# Side chains at the interface of a minibinder and Curi_c11330

The target is the UPF0178 protein Curi_c11330: MKILIDADGCPVVKIAIEVAKEYRVEVLVVKNYSHEIEDTYATIITVDNSSDSADYYIVNKAGKGDIVVTQDYGLCGMALAKGAICINQNGLIISDKNIEELLSRRHINREIRRKEGKYTKFKKRSNDDNVKFRNKFRALVEELH

The starting design is a 63-residue minibinder: QEEEIREARRLIRRVIRRGVDRAAVRLFMQLMRLYLNARPGDDAFILRRYRAFARRADEIESQ

A model of the two together, with the target as the first chain:
Amino acid sequence: MKILIDADGCPVVKIAIEVAKEYRVEVLVVKNYSHEIEDTYATIITVDNSSDSADYYIVNKAGKGDIVVTQDYGLCGMALAKGAICINQNGLIISDKNIEELLSRRHINREIRRKEGKYTKFKKRSNDDNVKFRNKFRALVEELH
Amino acid sequence: QEEEIREARRLIRRVIRRGVDRAAVRLFMQLMRLYLNARPGDDAFILRRYRAFARRADEIESQ
């Protein structure tokens, strides 16, 4: 089992690495050239800036029993086909049971967020969001390792 | 809409099991982003993108 992190725009990279290290699980951080990420435990994979490079790498690398950390439900749809389990930055587990609803719900949520421009502004991520992810991710890693 | 998403996922699953083709990945991701960002009136554009993806899947299965 290994953990693959889609790091672009991901607010939980360091938390995921900490949990992986706690369980001595291999973790690959997949990023483009736009950000610097350094860590002594994680393997850092840098891909080019084309919009599908991280997706392509992660789908190729993913296998049965692996965990993919990503905010992108499209990538989840492909990773699940490789036998992986997905989890997003808020600790939501993504599987064959909910992925099709989530693809539809994200469309609905985006329309609500874009209403009159006001809902395109981000909600600031809090420590409670980080604690929630950590707890859900730790439970998932414990279950599968 | 959910049925179309389910069908697209069925196709990508088949393609991925034969080998991960970069064009198929790109087309699938483009299609999913269209479903996620769709506005009223986008149906014809989405259908054209679906057909491009399905054609690539057929090409892969023919080889």

The site on the target is mostly helical. Y56, V59, G74, L75, M78, A81 and L103 form a largely nonpolar surface, bordered by the acidic D52, D55, D72, D96 and E100. The binder lays its first two helices and the loop between them across this surface, with hydrophobic side chains in the middle and arginines reaching toward the acids.

All structures and outcomes here are computed, and none has been measured in an experiment. Each design is built on the running best and compared with it, beginning with the starting design.

## Y35Q

What does Y35Q do in the binder's second helix? Predicted affinity falls sharply. Y35 only grazes target H107, yet with glutamine the binder cannot be placed reliably. So faint a contact does not explain the loss, though the ring may help support the binder's own fold.

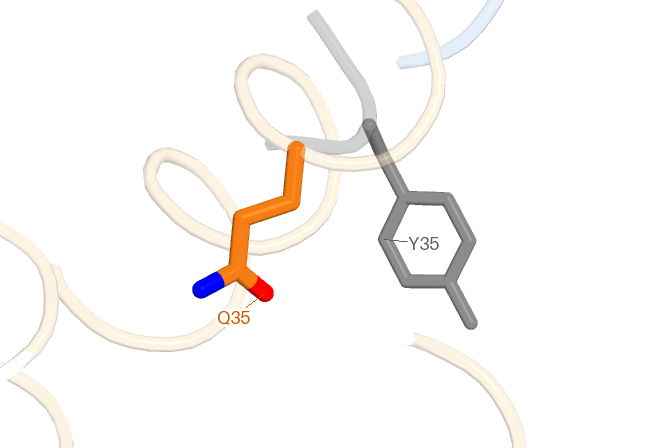
Y35Q is laid onto the earlier pose, with the old side chain gray and the new one orange; target residues, blue in other close-ups, are too distant to appear. Throughout, dashed lines are the polar contacts of just the one model drawn; the discussion ignores those that don't recur across predictions.

## V20T

How does V20T fare in the loop after the first helix? It is predicted to bind much worse. V20 nestles against target Y56, V59 and N60, whereas the variant has no dependable pose. Threonine is nearly the same shape as valine, so the likely cost is putting a hydroxyl where a methyl suits the surroundings.

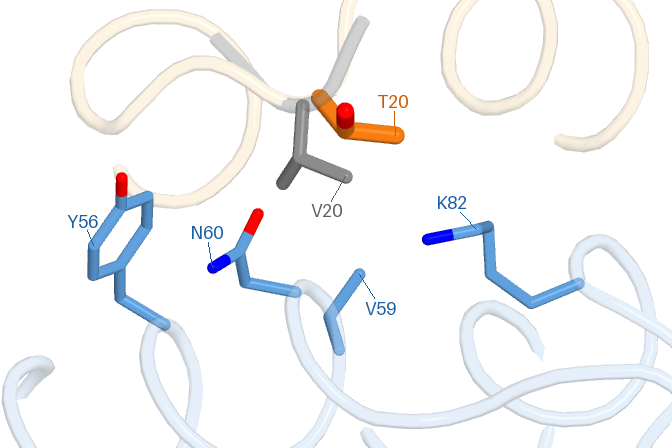
V20T is shown with target Y56, V59, N60 and K82.

## M32F

What follows from M32F in the second helix? The modelled interface deteriorates severely. M32 lies against target G74 and L103, and phenylalanine leaves no convincing arrangement of the complex. A rigid ring probably cannot fit where a slender, flexible methionine can.

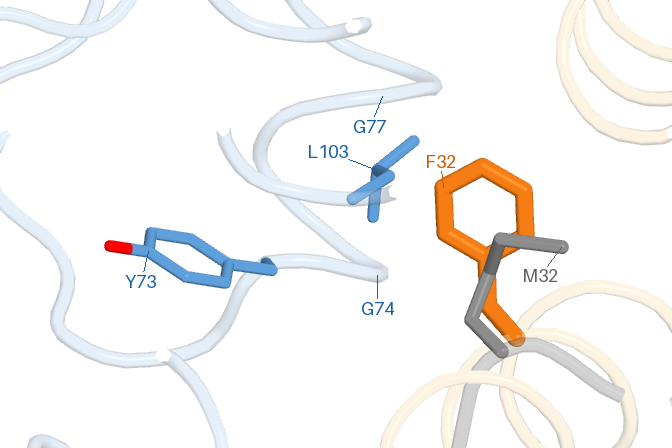
M32F appears beside target Y73, G74, G77 and L103.

## R6K

Does R6K in the first helix make a difference? It is predicted to be neutral and is not kept. Lysine still touches target E100 but loses arginine's salt bridge to it, while binder R9 gains contact with the same glutamate. That neighbor may compensate, or the bridge may contribute little.

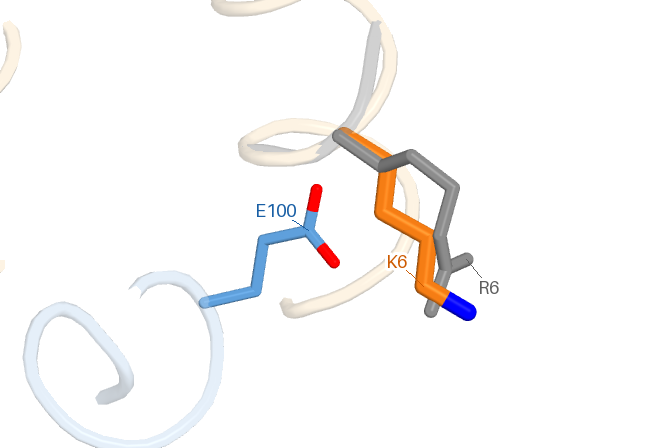
R6K is shown with target E100.

## D21L

What is the effect of D21L, in the loop between the first two helices? It is predicted to be strongly deleterious. D21 only brushes target Y56, but the leucine variant finds no reliable placement. Aspartate often stabilizes the start of a helix, so the cause may lie within the binder.

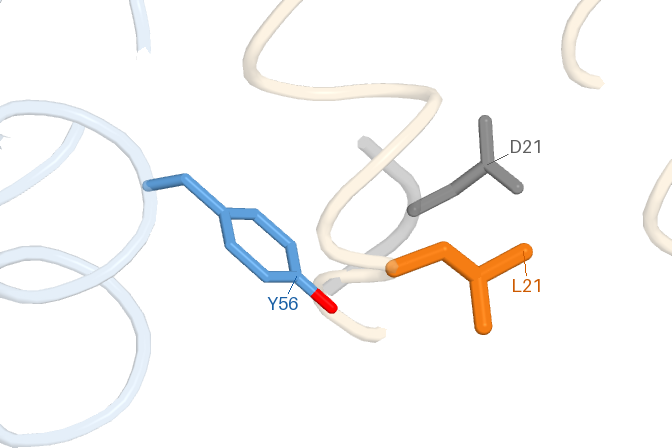
D21L is laid onto the earlier pose, near target Y56.

## E2K

What happens when E2K reverses a charge early in the first helix? Predicted affinity holds about level. E2 skims target E100, E101 and S104, and lysine settles more closely against E101 and S104. It forms no salt bridge, however, and the substitution is not carried forward.

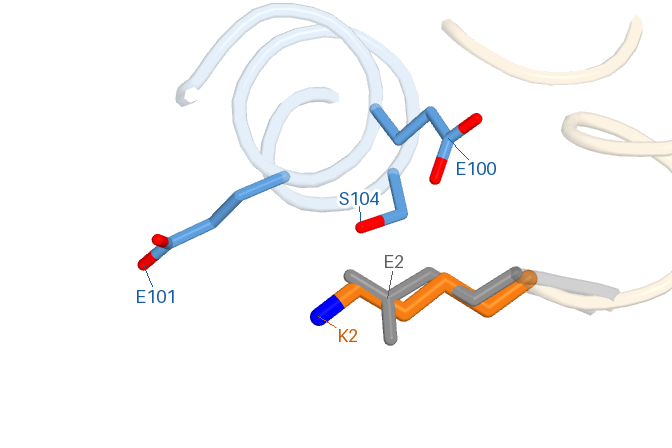
E2K appears with target E100, E101 and S104.

## Q1T

How does Q1T at the binder's N-terminus compare? It comes out behind in the prediction. Q1 has a glancing contact with target H107, and threonine has no lasting partner. Binder R33 gains a hydrogen bond to the backbone of target S51, but binder I5 and R9 lose their packing against target L103 and I99, respectively, suggesting a looser first helix.

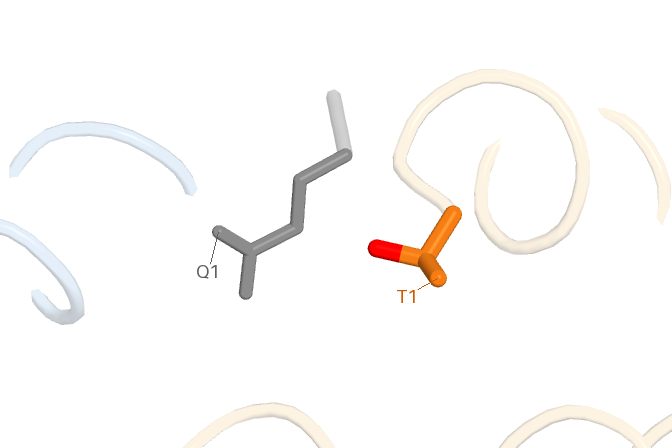
Q1T is shown with the old binder laid onto the new pose and no target residue close enough to draw.

## R39H

What does R39H do in the loop after the second helix? The design is predicted to bind far worse. R39 has no persistent target contact, yet histidine leaves the binder's placement uncertain. The contacts offer no explanation, and the starting design remains the running best.

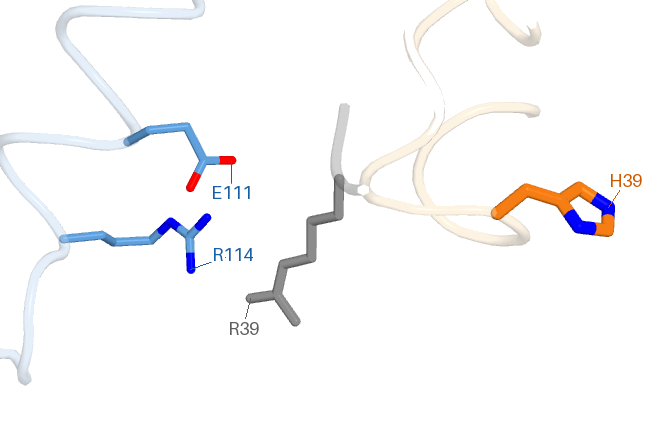
R39H is laid onto the earlier pose, with target E111 and R114.

## I16L

Does moving a methyl branch matter, as I16L does in the first helix? Predicted affinity rises, and this design becomes the running best. Leucine keeps isoleucine's contacts with target V59, M78 and K82 and gives up A81. Elsewhere, binder R9 gains packing against target E100, and binder V25 against target D55. Since both side chains are hydrophobic and equal in size, the benefit probably comes from shape, with leucine letting the helices seat more comfortably.

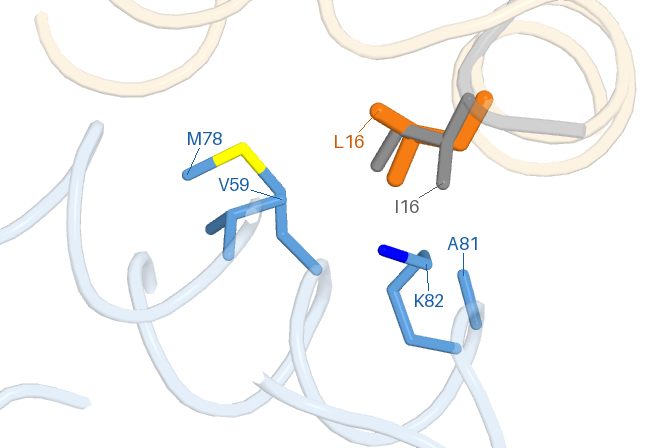
I16L is shown among target V59, M78, A81 and K82.

## L34A

What comes of shortening a second-helix side chain with L34A? The modelled interface improves, and L34A joins I16L in the running best. Neither leucine nor alanine here keeps in touch with the target, but binder L36 now reaches target Y73 and I108. The effect appears indirect: a small, helix-favoring residue may let this end of the helix settle differently.

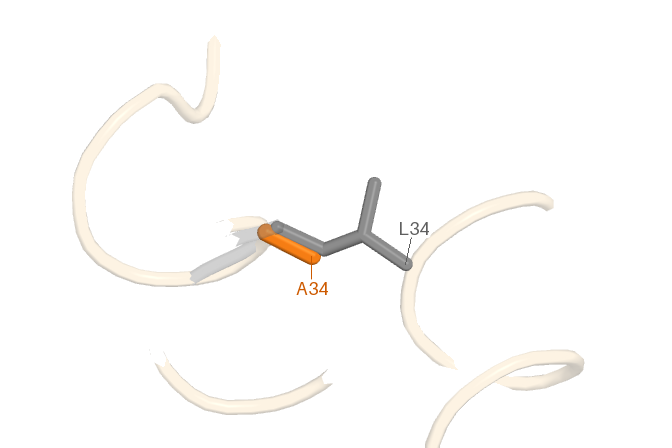
L34A is shown with no target residue near enough to include.

## Y35M/I46E

How do Y35M in the second helix and I46E in the third fare together? The pair is predicted to bind worse. Y35 lightly touches target L103 and I108, and methionine retains only the touch on I108. Binder position 46 stays at the fringe of target R105, while binder L36 loses target Y73. Removing the ring or charging a hydrophobic position could each disturb the binder, and their effects cannot be separated.

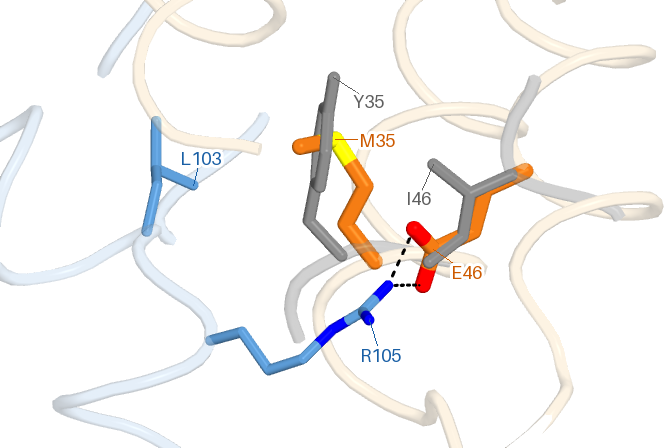
Y35M/I46E appears with target L103 and R105.

## D43L

What does D43L do in the third helix? Predicted affinity falls steeply. D43 sits just within reach of target R105, and leucine has no stable contact. Binder E2 and Y35 gain hydrogen bonds, but packing is lost at target L75, I99 and I108. An acid near that arginine may help orient the binder, although so light a contact hardly accounts for the whole loss.

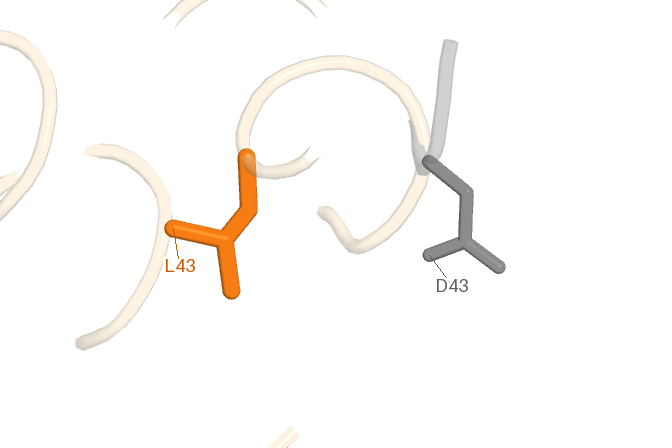
D43L is shown with the old binder laid onto the new pose and no target residue in drawing range.

## R13K

How does R13K in the first helix compare with the running best? It comes out about even in the prediction, so R13 stays. Lysine preserves the contact with target A81 but drops the salt bridge that R13 now makes with target D96, and binder L36 slips off target Y73. As at binder position 6, this particular bridge seems dispensable.

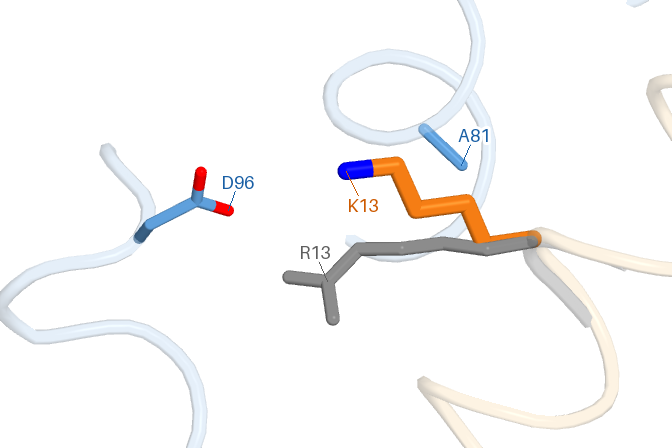
R13K is shown with target A81 and D96.

## L36E

What happens when L36E puts an acid near the end of the second helix? The substitution is predicted to be neutral and is not kept. L36 rests against target Y73, L103 and I108. Glutamate keeps L103 and forms a salt bridge with target R106, while binder N37 gains a hydrogen bond to target R110. These gains plausibly offset the lost packing and the repulsion from nearby target D72.

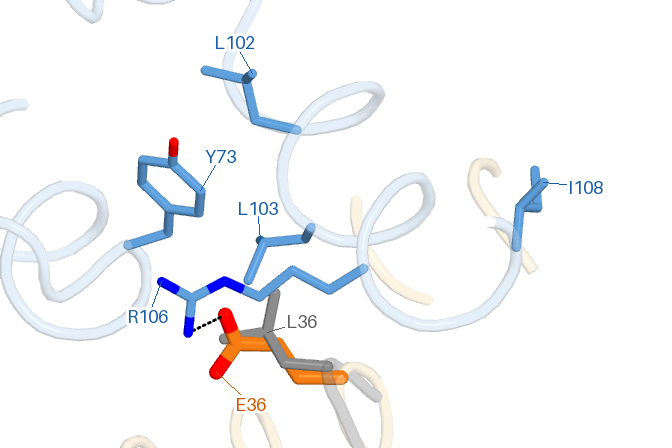
L36E appears among target Y73, L102, L103, R106 and I108.

## R13N/L16E

What is the combined effect of R13N/L16E in the first helix? The design comes out far behind in the prediction. R13 meets target A81 and D96, and L16 covers target V59, M78 and K82, but the variant yields no trustworthy pose. Burying a charge against V59 and M78 is a plausible cause, although R13N may contribute too.

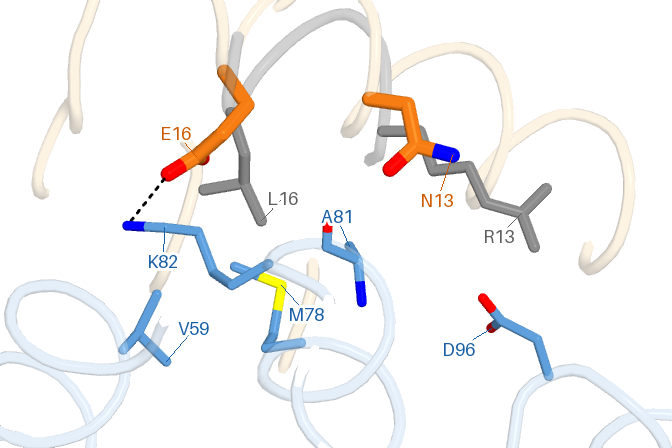
R13N/L16E is shown with target V59, M78, A81, K82 and D96.

## I12K

How does the design respond to I12K in the first helix? The modelled interface deteriorates. Like isoleucine, lysine contacts target M78, and it also lies against target G77 and hydrogen-bonds to its backbone. The pose shifts, however, gaining contacts at target L103 and H107 while the first helix loses packing at target V59, A81 and I99. Accommodating the charged tip seems to pull that helix out of place.

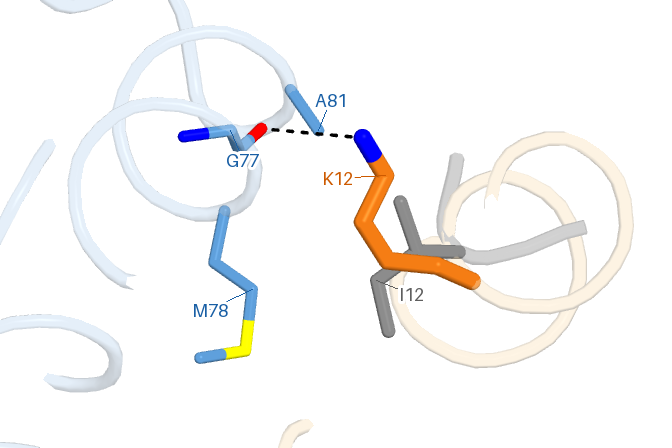
I12K appears beside target G77, M78 and A81.

## M32A

What does M32A do in the second helix? Predicted affinity is essentially unchanged, and M32 is retained. Alanine scarcely reaches target G74 and L103, which methionine contacts directly. Taken with M32F, this suggests that the position tolerates spare room much more readily than a bulky ring.

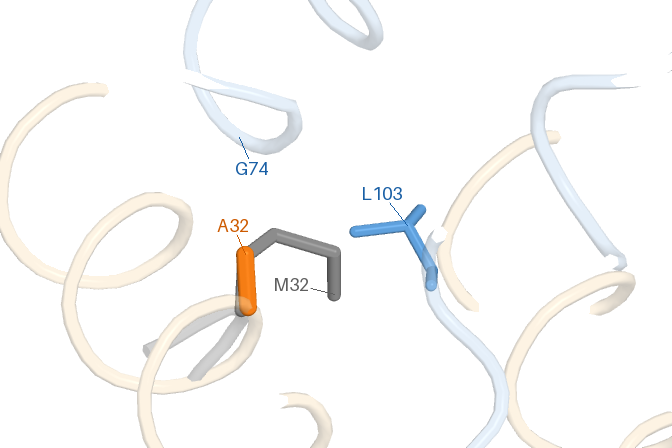
M32A is shown with target G74 and L103.

## Q1L/L36T

How does Q1L/L36T, changing the N-terminus and the second helix, fare? It is predicted to bind better and becomes the running best. Q1 by now leans on target R105, which leucine only grazes. T36 keeps the contacts of L36 with target Y73 and I108 but releases target L103, which binder Y35 takes up, while binder R9 loses target I99. The smaller threonine may make room for Y35, but neither substitution is tested alone, so the credit belongs to the pair.

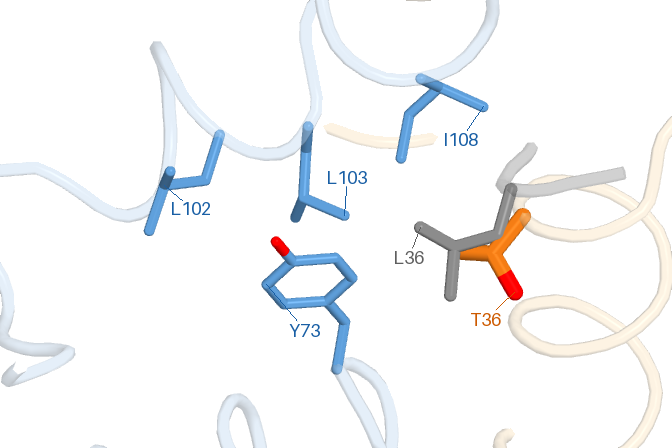
L36T appears with target Y73, L102, L103 and I108.

## F28N/D43E

What follows from F28N in the second helix together with D43E in the third? The pair is predicted to be deleterious and is not kept. F28 spans target G74 and M78, whereas asparagine reaches only M78. D43 now forms a salt bridge with target R105, which glutamate fails to keep despite its equal charge. Binder E2 also loses R105, though binder R9 gains a bridge to target D96. Reduced nonpolar cover and a weaker hold on R105 could both contribute.

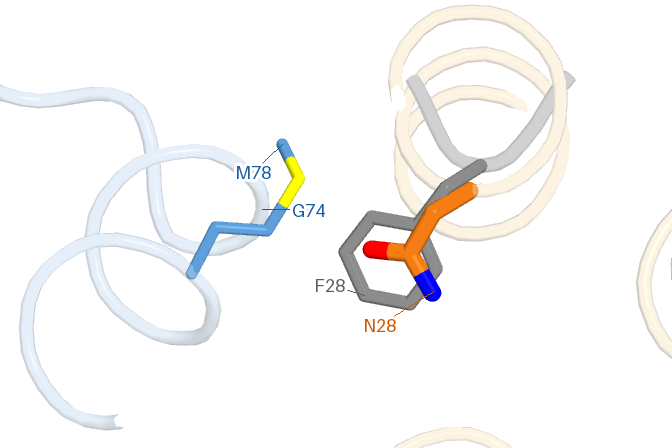
F28N is shown with target G74 and M78.

## Q1L/I16L/L34A/L36T

The best design overall carries Q1L/I16L/L34A/L36T. It is predicted to bind far better than the starting design, and its interface is modelled with confidence.

Its sequence is: LEEEIREARRLIRRVLRRGVDRAAVRLFMQLMRAYTNARPGDDAFILRRYRAFARRADEIESQ

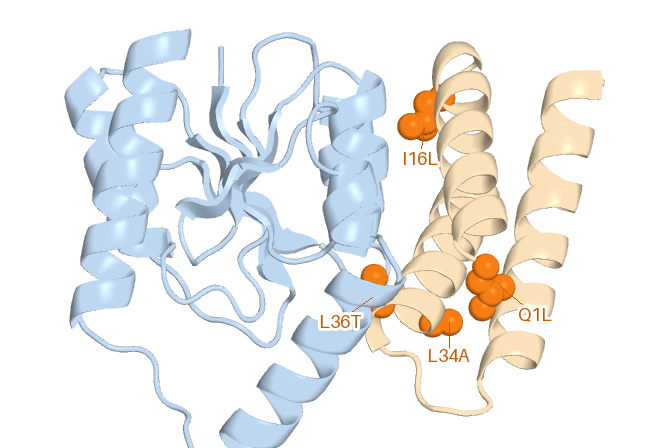
The whole final complex has the target in pale blue and the binder in pale orange, with side chains that differ from the start as orange spheres.

## What this target wants from a binder

The predictions favor a hydrophobic center around target M78, supplied by binder I12, L16, V25, F28 and M29, with binder V20 against target Y56 and V59. Leucine is preferred to isoleucine at position 16. Every design that puts a polar or charged side chain at binder position 12, 16, 20 or 28 comes out behind, although the evidence for 16 and 28 comes from paired substitutions.

Around this center, the modelled interface uses complementary charges. Binder R22 and R26 pair with target D52, and binder R33 with target D55 and D72, though none of these is varied. Lysine serves about as well as arginine at binder positions 6 and 13. Aspartate is the favored residue at binder position 43, opposite target R105.

Near target Y73, L103 and I108, the predictions favor tyrosine at binder position 35 and methionine or alanine at 32, where phenylalanine is best avoided. Position 36 is more permissive, accepting leucine or glutamate, with threonine coming out ahead when accompanied by Q1L. Binder positions with little or no target contact also matter: the predictions favor alanine over leucine at 34, and keeping D21 and R39 in the loops.